Substitutions in a minibinder against an L1 RRM domain-containing protein

The target is the L1 transposable element RRM domain-containing protein of Pleurodeles waltl.

Target sequence: MIRTLALEVRGRFEISNSNQKEIRDLSEVLGQKFDDLAERTAALEVEVSDLRSTTKENREAIQDLKTGEERVQLKLESMENNRRRNNLRFLKVPEVLEGGDLKGLVVRYIKQGVQVGDTEEAIASDIQRVHRDPFRKPPNRDKPRKILVCFHTYTIKERILAAALKKKKPLTVEGTSFEISSDLSSVTLNKQWELGKIIEVLKGLGATAQLKFPASLKVMANNKMYTFSDCRDVDDLIKKLDKGN

Starting binder: VKEEWLEKLRELFDDEDDDPEEIYNKYQRFMERLNANEDEFDSPEEYEEVSDEAYSFAREAMARRQ

A model of the two together, with the target as the first chain:
């Protein structure tokens, strides 16, 4: 009877000591895992800090590259427009009429259709190049190709253009109508188109906007006048007007 | 004067064979001529109305040819 009770008490004590040892062993393993996680967390925090610093540097470099690209694009546009500044486009001039003398045809159209004060000889001597564009006639096209006329003297080119644009009626030679326009770059034409899209947005925000030829936008907002030549520059004004609402 | 310009505009994009580049060029030529004759308009508002309609017509013409 007493031996049975003593064995039972010893058994409970041994189970209790085994449980305490297991708890200490688990606690030690958890402590080691916690220390390992703490070290890994600290290392990750350093890596995140370094990545944030590198990301900031990269973001700044990207902004500098964007600024540089914008400068290059503006310079390319300026160079292209300067190359084209002495050019005029003639449209709807029948191809059958030129008879191997496109320059002579153009001079006749300027004198008879536009009616400038310059002599035929003065105009003819100032034309450096004249050709149809595109060089190869597209298949199945009935319409005359445009004529690109390159003048030597800017003021002669401008005088012809100004006279043509002021005519109230279509320019005609022998009952056939034709048109004269500036030789604007595709970049300038695209700017004009993109600025046109913005006018409705600005009017919706309470601003007054007017497209100015060839590709600038005059905006009146908050009793201030702004002039933009690029739709990207308008974004800051749009954000400001949107906030004020 | 405004109505003369609007009448020209209504016929400008009638050619259904025009591709997007031709529509851009027609719009550009109209706007160049319009700008050179801004002084003919009785008011800046009438000029602006024609300018806005020109863009609207060009957008519609672009959409129809897609």
């Amino acid at each position: 009877m007493i031996r049975t009770l003593a064995l039972e008490v010893r058994g409970r004590f041994e189970i209790s000591n085994s449980n305490q040892k297991e708890i200490r062993d688990l606690s030690e393993v958890l402590g080691q895992k916690f220390d390992d996680l703490a070290e890994r967390t600290a290392a990750l925090e350093v890596e995140v800090s370094d990545l944030r610093s590198t990301t900031k540097e990269n973001r700044e470099a990207i902004q500098d590259l964007k600024t540089g690209e914008e400068r290059v694009q503006l310079k390319l546009e300026s160079m292209e427009n300067n190359r084209r500044r002495n050019n005029l486009r003639f449209l709807k001039v029948p191809e059958v009429l030129e008879g191997g003398d496109l320059k002579g045809l153009v001079v006749r159209y300027i004198k008879q259709g536009v009616q400038v004060g310059d002599t035929e000889e003065a105009i003819a001597s100032d034309i450096q190049r004249v050709h149809r564009d595109p060089f190869r006639k597209p298949p199945n096209r009935d319409k005359p190709r445009k004529i690109l006329v390159c003048f030597h003297t800017y003021t002669i080119k401008e005088r012809i253009l100004a006279a043509a644009l002021k005519k109230k009626k279509p320019l005609t030679v022998e009952g056939t109508s034709f048109e004269i326009s500036s030789d604007l770059s595709s970049v300038t034409l695209n700017k004009q188109w993109e600025l046109g899209k913005i006018i409705e947005v600005l009017k919706g925000l309470g601003a007054t906007a007017q497209l100015k030829f060839p590709a600038s936008l005059k905006v009146m907002a908050n009793n201030k006048m702004y002039t933009f030549s690029d739709c990207r520059d308008v974004d800051d004004l749009i954000k400001k007007l949107d906030k004020g609402n | 004067v405004k109505e003369e310009w609007l009448e020209k505009l209504r016929e400008l994009f009638d050619d259904e064979d025009d591709d997007p580049e031709e529509i851009y060029n027609k719009y550009q030529r109209f706007m160049e001529r319009l700008n050179a004759n801004e002084d003919e308009f009785d008011s800046p508002e009438e000029y602006e109305e024609v300018s806005d309609e020109a863009y609207s017509f060009a957008r519609e013409a672009m959409a129809r040819r897609q």

All structures and binding outcomes here are predicted rather than measured.

1. Binder Glu32 hydrogen-bonds to target Ser182 and rests against Leu165 and Phe213; binder Arg33 bonds to the target backbone at Ala164 and Leu165. Does changing glutamate 32 to glutamine and arginine 33 to lysine strengthen or weaken the complex? Result: It greatly weakens the predicted complex, so the starting binder remains the running best. No reliable binding arrangement emerges. Disrupted hydrogen bonding may be responsible, but neither substitution is tested alone.

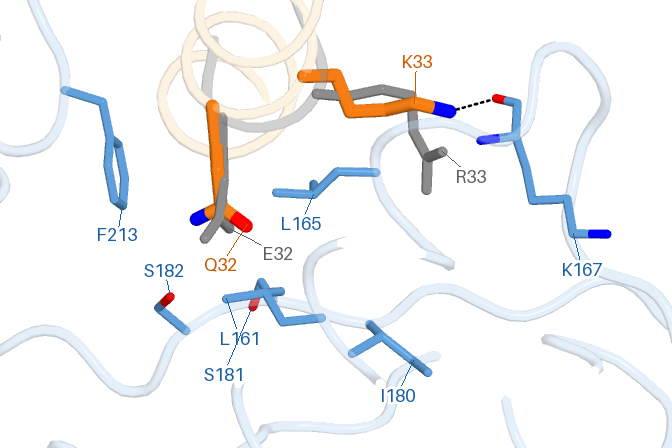
Glutamate 32 to glutamine and arginine 33 to lysine near target Leu165 and Ser182, with old side chains gray, new ones orange and target residues blue. Only one of the repeated predictions is pictured each time, with dashes for its possible hydrogen bonds; the text follows the consensus of the predictions, so the two can differ.

2. Binder Tyr24 touches target Trp193, binder Glu32 bonds to target Ser182, and binder Glu48 only grazes the target. Comment on whether tyrosine 24 to arginine, glutamate 32 to glutamine and glutamate 48 to glutamine together favour binding. Result: Predicted binding is about unchanged, and the mutant is dropped. Arg24 and Gln48 add hydrogen bonds to target Asn190 and Ala209, respectively. Gln32 keeps the bonds to target Ser182, suggesting that charge at 32 is dispensable in this combination.

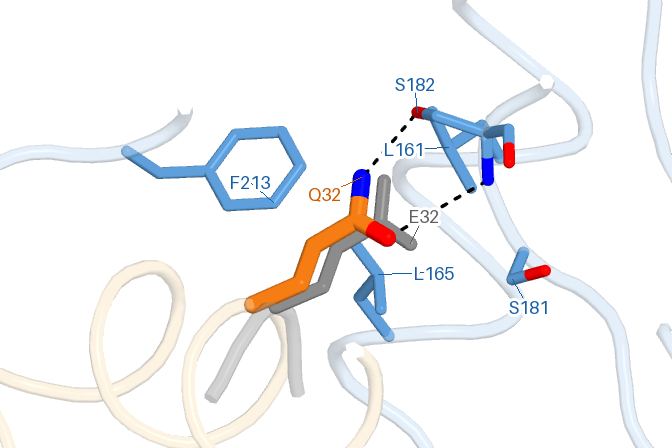
Glutamate 32 to glutamine beside target Leu165, Ser182 and Phe213.

3. Binder Glu48 skims target Lys203, Thr208 and Ala209. How would binding shift with glutamate 48 to phenylalanine? Result: It is predicted to weaken, so Glu48 stays. The ring meets target Thr208 and Gln210, while binder Tyr27, Gln28 and Arg59 each lose packing. Accommodating it may disturb the wider fit.

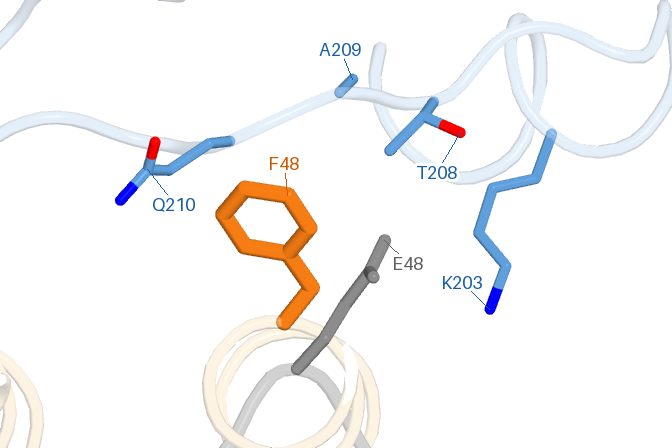
Glutamate 48 to phenylalanine beside target Thr208 and Gln210.

4. Binder Arg59 lies against target Trp193 and forms a salt bridge with Glu200. Is the arginine 59 to tyrosine mutant going to bind worse? Result: Yes, worse in the prediction, and it is discarded. Tyr59 hardly reaches target Trp193 and cannot form the salt bridge, which probably explains the decline.

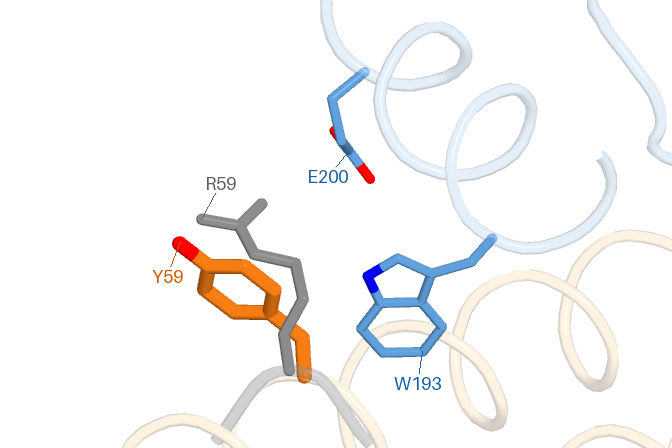
Arginine 59 to tyrosine beside target Trp193 and Glu200.

5. Binder Glu32 bonds to both the side chain and backbone of target Ser182. Does glutamate 32 to leucine strengthen or weaken the complex? Result: It sharply weakens the modelled complex, so Glu32 stays. The binder can no longer be placed reliably. Leucine's side chain cannot hydrogen-bond, suggesting that this site needs a polar tip despite its hydrophobic neighbours.

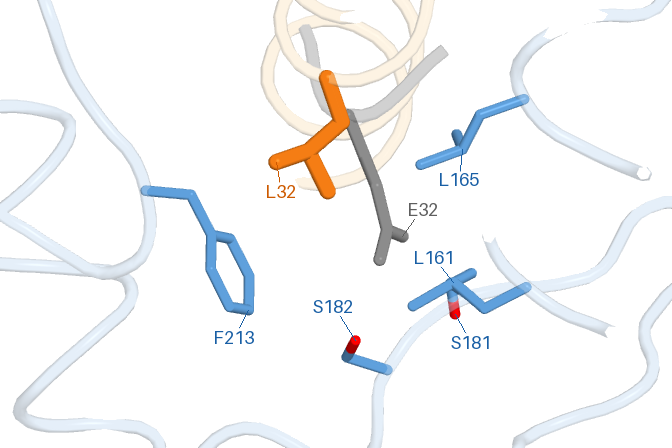
Glutamate 32 to leucine among target Leu165, Ser182 and Phe213.

6. Binder Asp52 forms a salt bridge with target Lys203. Comment on whether aspartate 52 to serine favours or disfavours binding. Result: It favours predicted binding, and this mutant becomes the running best. Ser52 only brushes the target, but binder Glu22 gains a salt bridge to target Lys143, and binder Met31 meets target Leu211. Local contacts do not explain the gain; the binder may settle better overall.

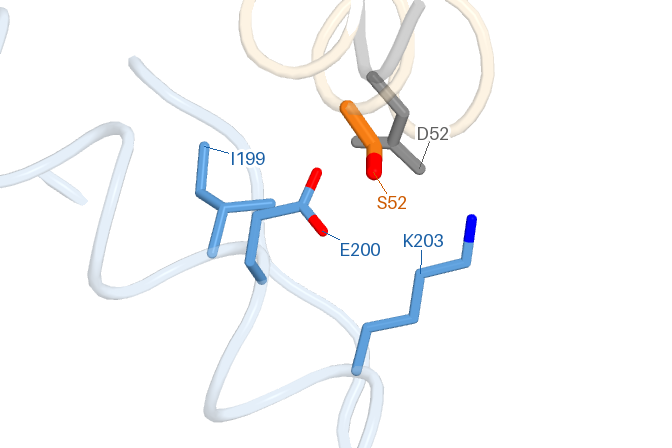
Aspartate 52 to serine near target Ile199, Glu200 and Lys203.

7. Binder Tyr24 rests on target Trp193, while binder Ser51 scarcely reaches target Ile199 and Leu211. How would binding shift with tyrosine 24 to leucine and serine 51 to glutamine? Result: It is expected to strengthen, and both join the running best. Leu24 retains the tryptophan contact; Gln51 fits against target Gln210 and Leu211 and hydrogen-bonds to the latter's backbone. Glutamine's longer reach plausibly helps, though leucine may contribute too.

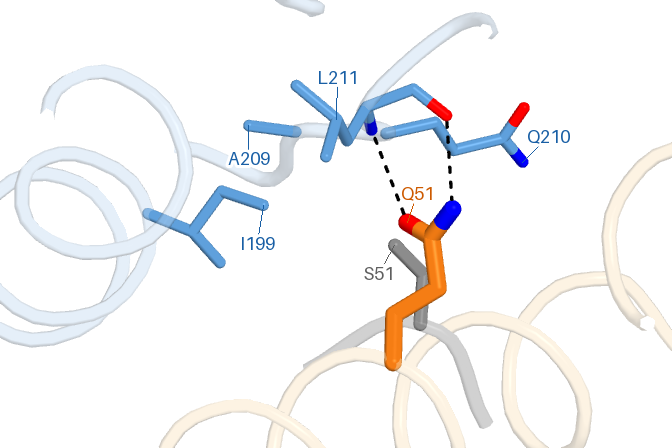
Serine 51 to glutamine beside target Gln210 and Leu211.

8. Binder Asn25 and Glu48 now hydrogen-bond to target Arg89 and Gln210, respectively, and binder Met62 touches target Trp193. Is a mutant with asparagine 25 to glutamate, glutamate 48 to phenylalanine and methionine 62 to phenylalanine going to bind worse? Result: No, about equally by prediction, and none is kept. Glu25 forms salt bridges with target Arg89 and Lys146, Phe48 meets target Ile199, Lys203 and Ala209, and Phe62 stays on the tryptophan. Gains and losses may cancel.

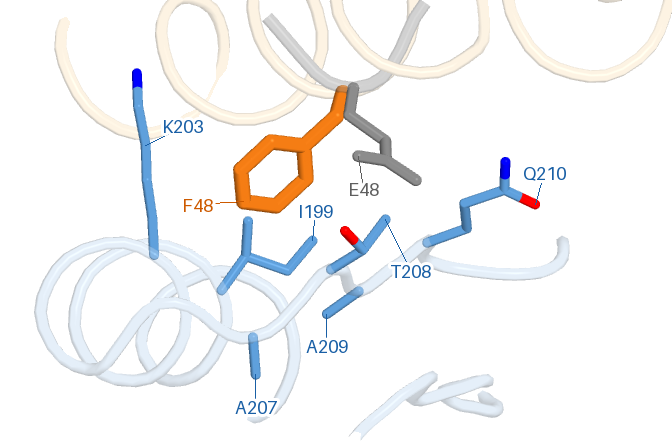
Glutamate 48 to phenylalanine near target Ile199, Lys203 and Ala209.

9. Binder Met62 leans on target Trp193. Does methionine 62 to phenylalanine alone strengthen or weaken the complex? Result: It does neither in the model, so Met62 stays. Phe62 touches the same tryptophan, suggesting that either hydrophobic side chain serves.

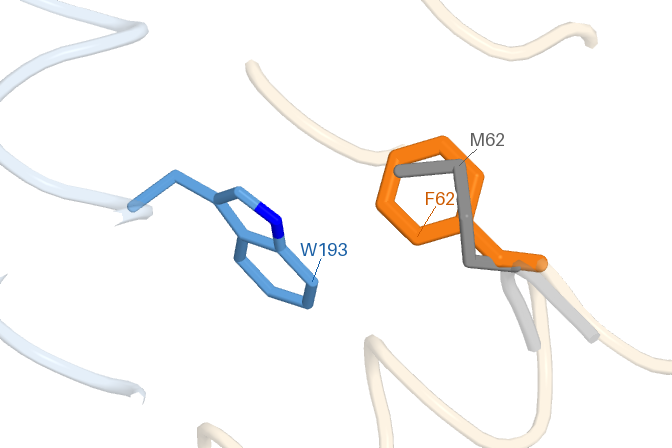
Methionine 62 to phenylalanine beside target Trp193.

10. Binder Asn25 and Met62 contact target Arg89 and Trp193, respectively; binder Ala63 has no lasting partner. Comment on whether asparagine 25 to glutamate, methionine 62 to phenylalanine and alanine 63 to glutamate favour or disfavour binding. Result: Together they are predicted to do neither and are dropped. Glu25 pairs with target Arg89 and Lys146, while Phe62 and Glu63 make no consistent contact. The salt bridges may be worth little here.

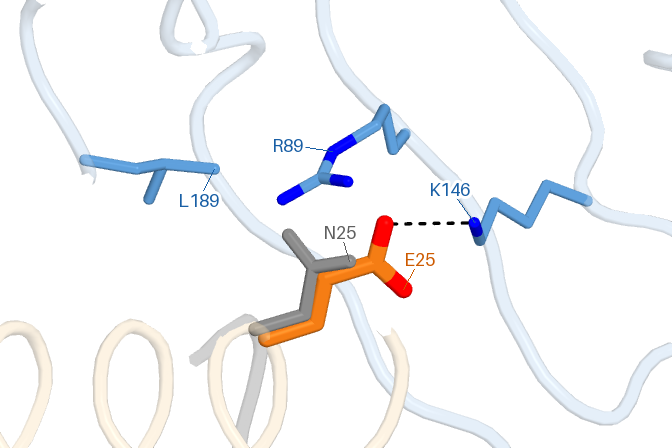
Asparagine 25 to glutamate beside target Arg89 and Lys146.

11. Binder Asn37 and Gln51 bond to the target backbone at Leu165 and Leu211, respectively; binder Glu40 pairs with target Lys168. How would binding shift with asparagine 37 to threonine, glutamate 40 to glutamine and glutamine 51 to lysine? Result: Predicted binding weakens greatly, and the running best stands. All three new residues merely graze the target. Losing both hydrogen bonds and the salt bridge probably matters, but the blame cannot be divided.

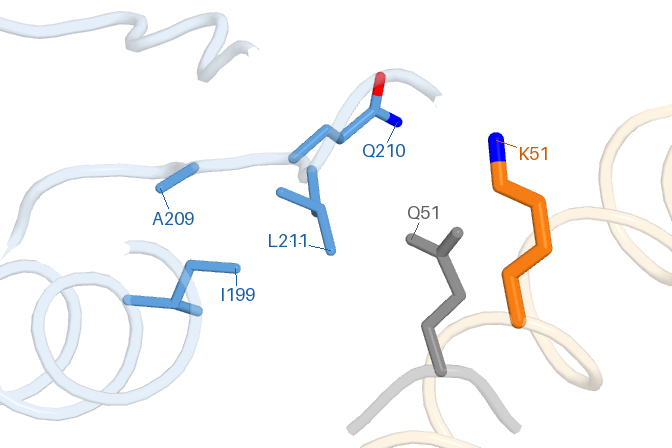
Glutamine 51 to lysine near target Gln210 and Leu211.

12. Binder Asn35 sits against target Phe213. Is the asparagine 35 to glutamate mutant going to bind worse? Result: No, computed binding is about equal, so Asn35 stays. Glu35 adds contact with target Lys212 and a hydrogen bond to the Phe213 backbone. The cost of stripping water from a carboxylate may offset these gains.

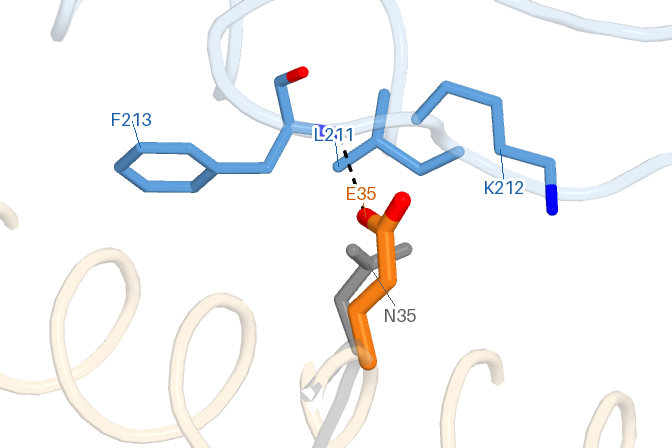
Asparagine 35 to glutamate beside target Lys212 and Phe213.

13. In the running best, Ser52 hydrogen-bonds to target Glu200 and Lys203. Does serine 52 to glutamate strengthen or weaken the complex? Result: Neither is predicted, and Ser52 remains. Glu52 touches target Ile199 and restores the Lys203 salt bridge. Negative charge alone therefore seems unlikely to explain aspartate's poorer showing; glutamate's extra length may fit better.

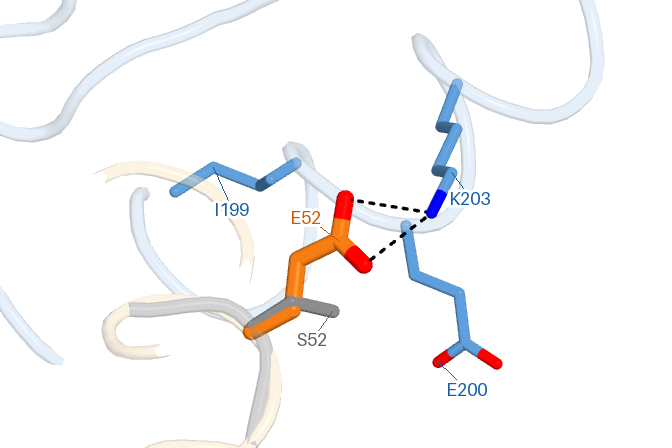
Serine 52 to glutamate near target Ile199, Glu200 and Lys203.

14. Binder Asn35 and Met62 touch target Phe213 and Trp193, respectively. Comment on whether asparagine 35 to glutamate with methionine 62 to phenylalanine favours or disfavours binding. Result: The pair does neither in the prediction and is not kept. Glu35 again bonds to the target backbone, and Phe62 keeps the tryptophan contact. These individually neutral substitutions appear not to cooperate.

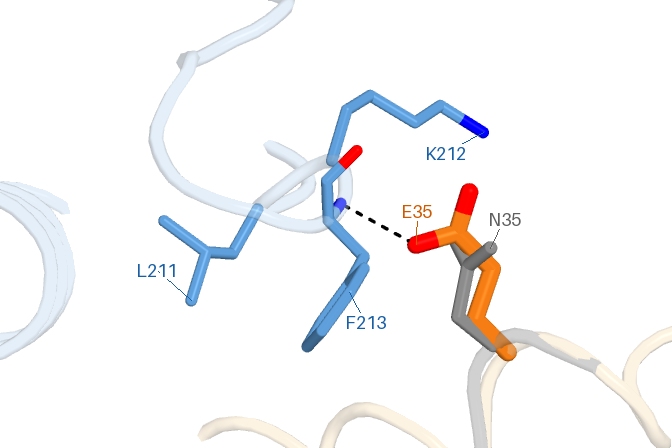
Asparagine 35 to glutamate near target Leu211, Lys212 and Phe213.

15. Binder Lys8 grazes target Lys168, binder Gln51 bonds to target Leu211, and binder Tyr55 covers target Trp193, Gly196 and Lys197. How would binding shift with lysine 8 to histidine, glutamine 51 to glycine and tyrosine 55 to phenylalanine? Result: It is expected to weaken greatly, and the mutant is discarded. Phe55 preserves the ring's packing, but His8 and Gly51 have no lasting target contact. Glycine removes a hydrogen bond and can destabilise a helix, making it the likeliest cause, though it is not isolated.

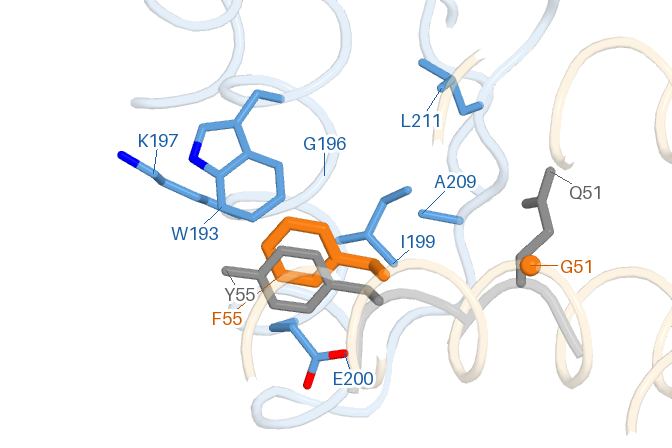
Tyrosine 55 to phenylalanine and glutamine 51 to glycine near target Trp193, Lys197 and Leu211.

16. Binder Met31, Asn35 and Glu48 contact target Leu211, Phe213 and Gln210, respectively. Is a mutant with methionine 31 to leucine, asparagine 35 to glutamate and glutamate 48 to phenylalanine going to bind worse? Result: No, better by prediction, and it becomes the running best. Leu31 touches target Gln192 and Leu211, Glu35 bonds to the backbone of target Phe213, and Phe48 nestles among target Ile199, Lys203, Thr208 and Ala209. Broader packing may help, but no single substitution earns the credit: Glu35 alone is neutral, and Phe48 alone harms the starting design.

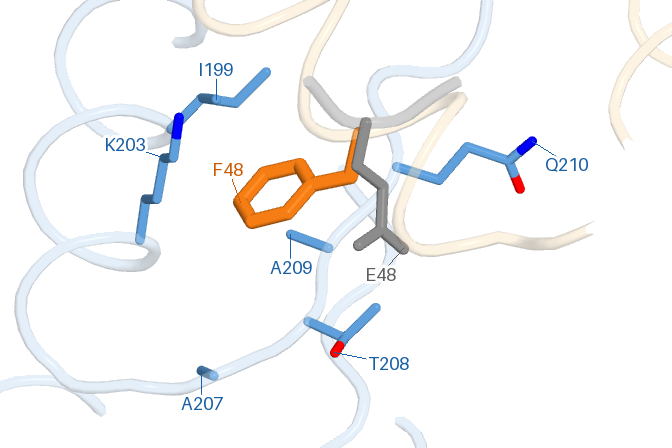
Glutamate 48 to phenylalanine among target Ile199, Lys203, Thr208 and Ala209.

17. Binder Asn25 hydrogen-bonds to target Arg89. Does asparagine 25 to glutamate alone strengthen or weaken the complex? Result: It does neither in the model, so Asn25 stays. Glu25 again forms salt bridges with target Arg89 and Lys146, but competition from water may leave little net benefit.

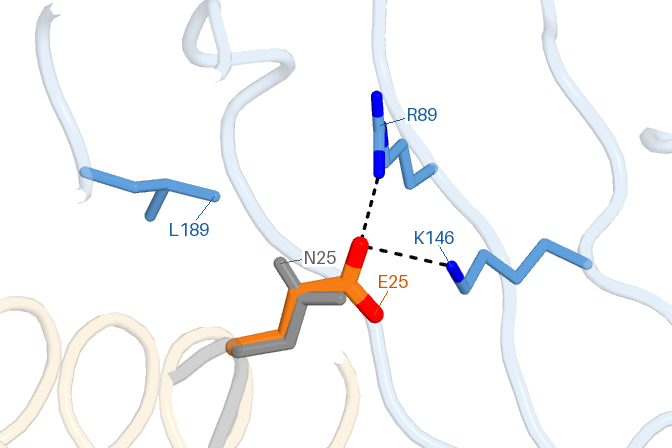
Asparagine 25 to glutamate near target Arg89, Lys146 and Leu189.

The overall best is mutant 16, predicted to bind far better than the start. It carries Leu24, Leu31, Glu35, Phe48, Gln51 and Ser52.

Final binder: VKEEWLEKLRELFDDEDDDPEEILNKYQRFLERLEANEDEFDSPEEYFEVQSEAYSFAREAMARRQ

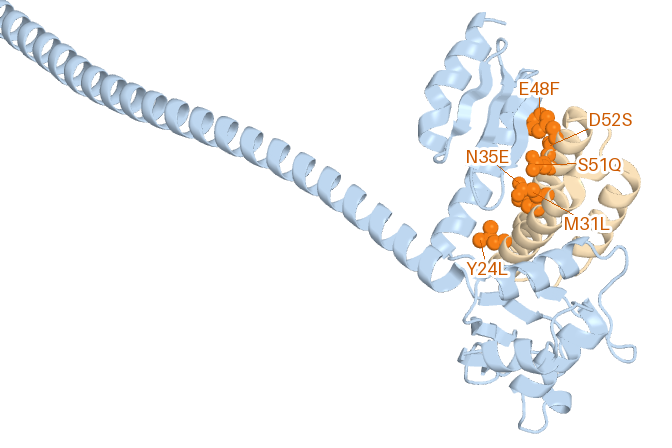
The whole final complex, with the target pale blue, the binder pale orange and substituted side chains as orange spheres.

The predictions favour an interface carried by the binder's second and third helices. Binder position 32 needs a hydrogen-bonding side chain for target Ser182, and glutamine at 51 suits the backbone of target Leu211. Hydrophobic or aromatic binder residues at 24, 27, 55 and 62 cover target Trp193, while binder Arg59 pairs with target Glu200. Serine or glutamate is preferred to aspartate at 52, and Leu31, Glu35 and Phe48 are favoured as a set.

The predictions argue against leucine at 32, tyrosine at 59, and combinations that disturb the polar contacts of binder Arg33, Asn37, Glu40 or Gln51. Extra salt bridges at 25 or 52 bring no predicted gain, and a bulky ring at 48 is best judged together with the residues around it.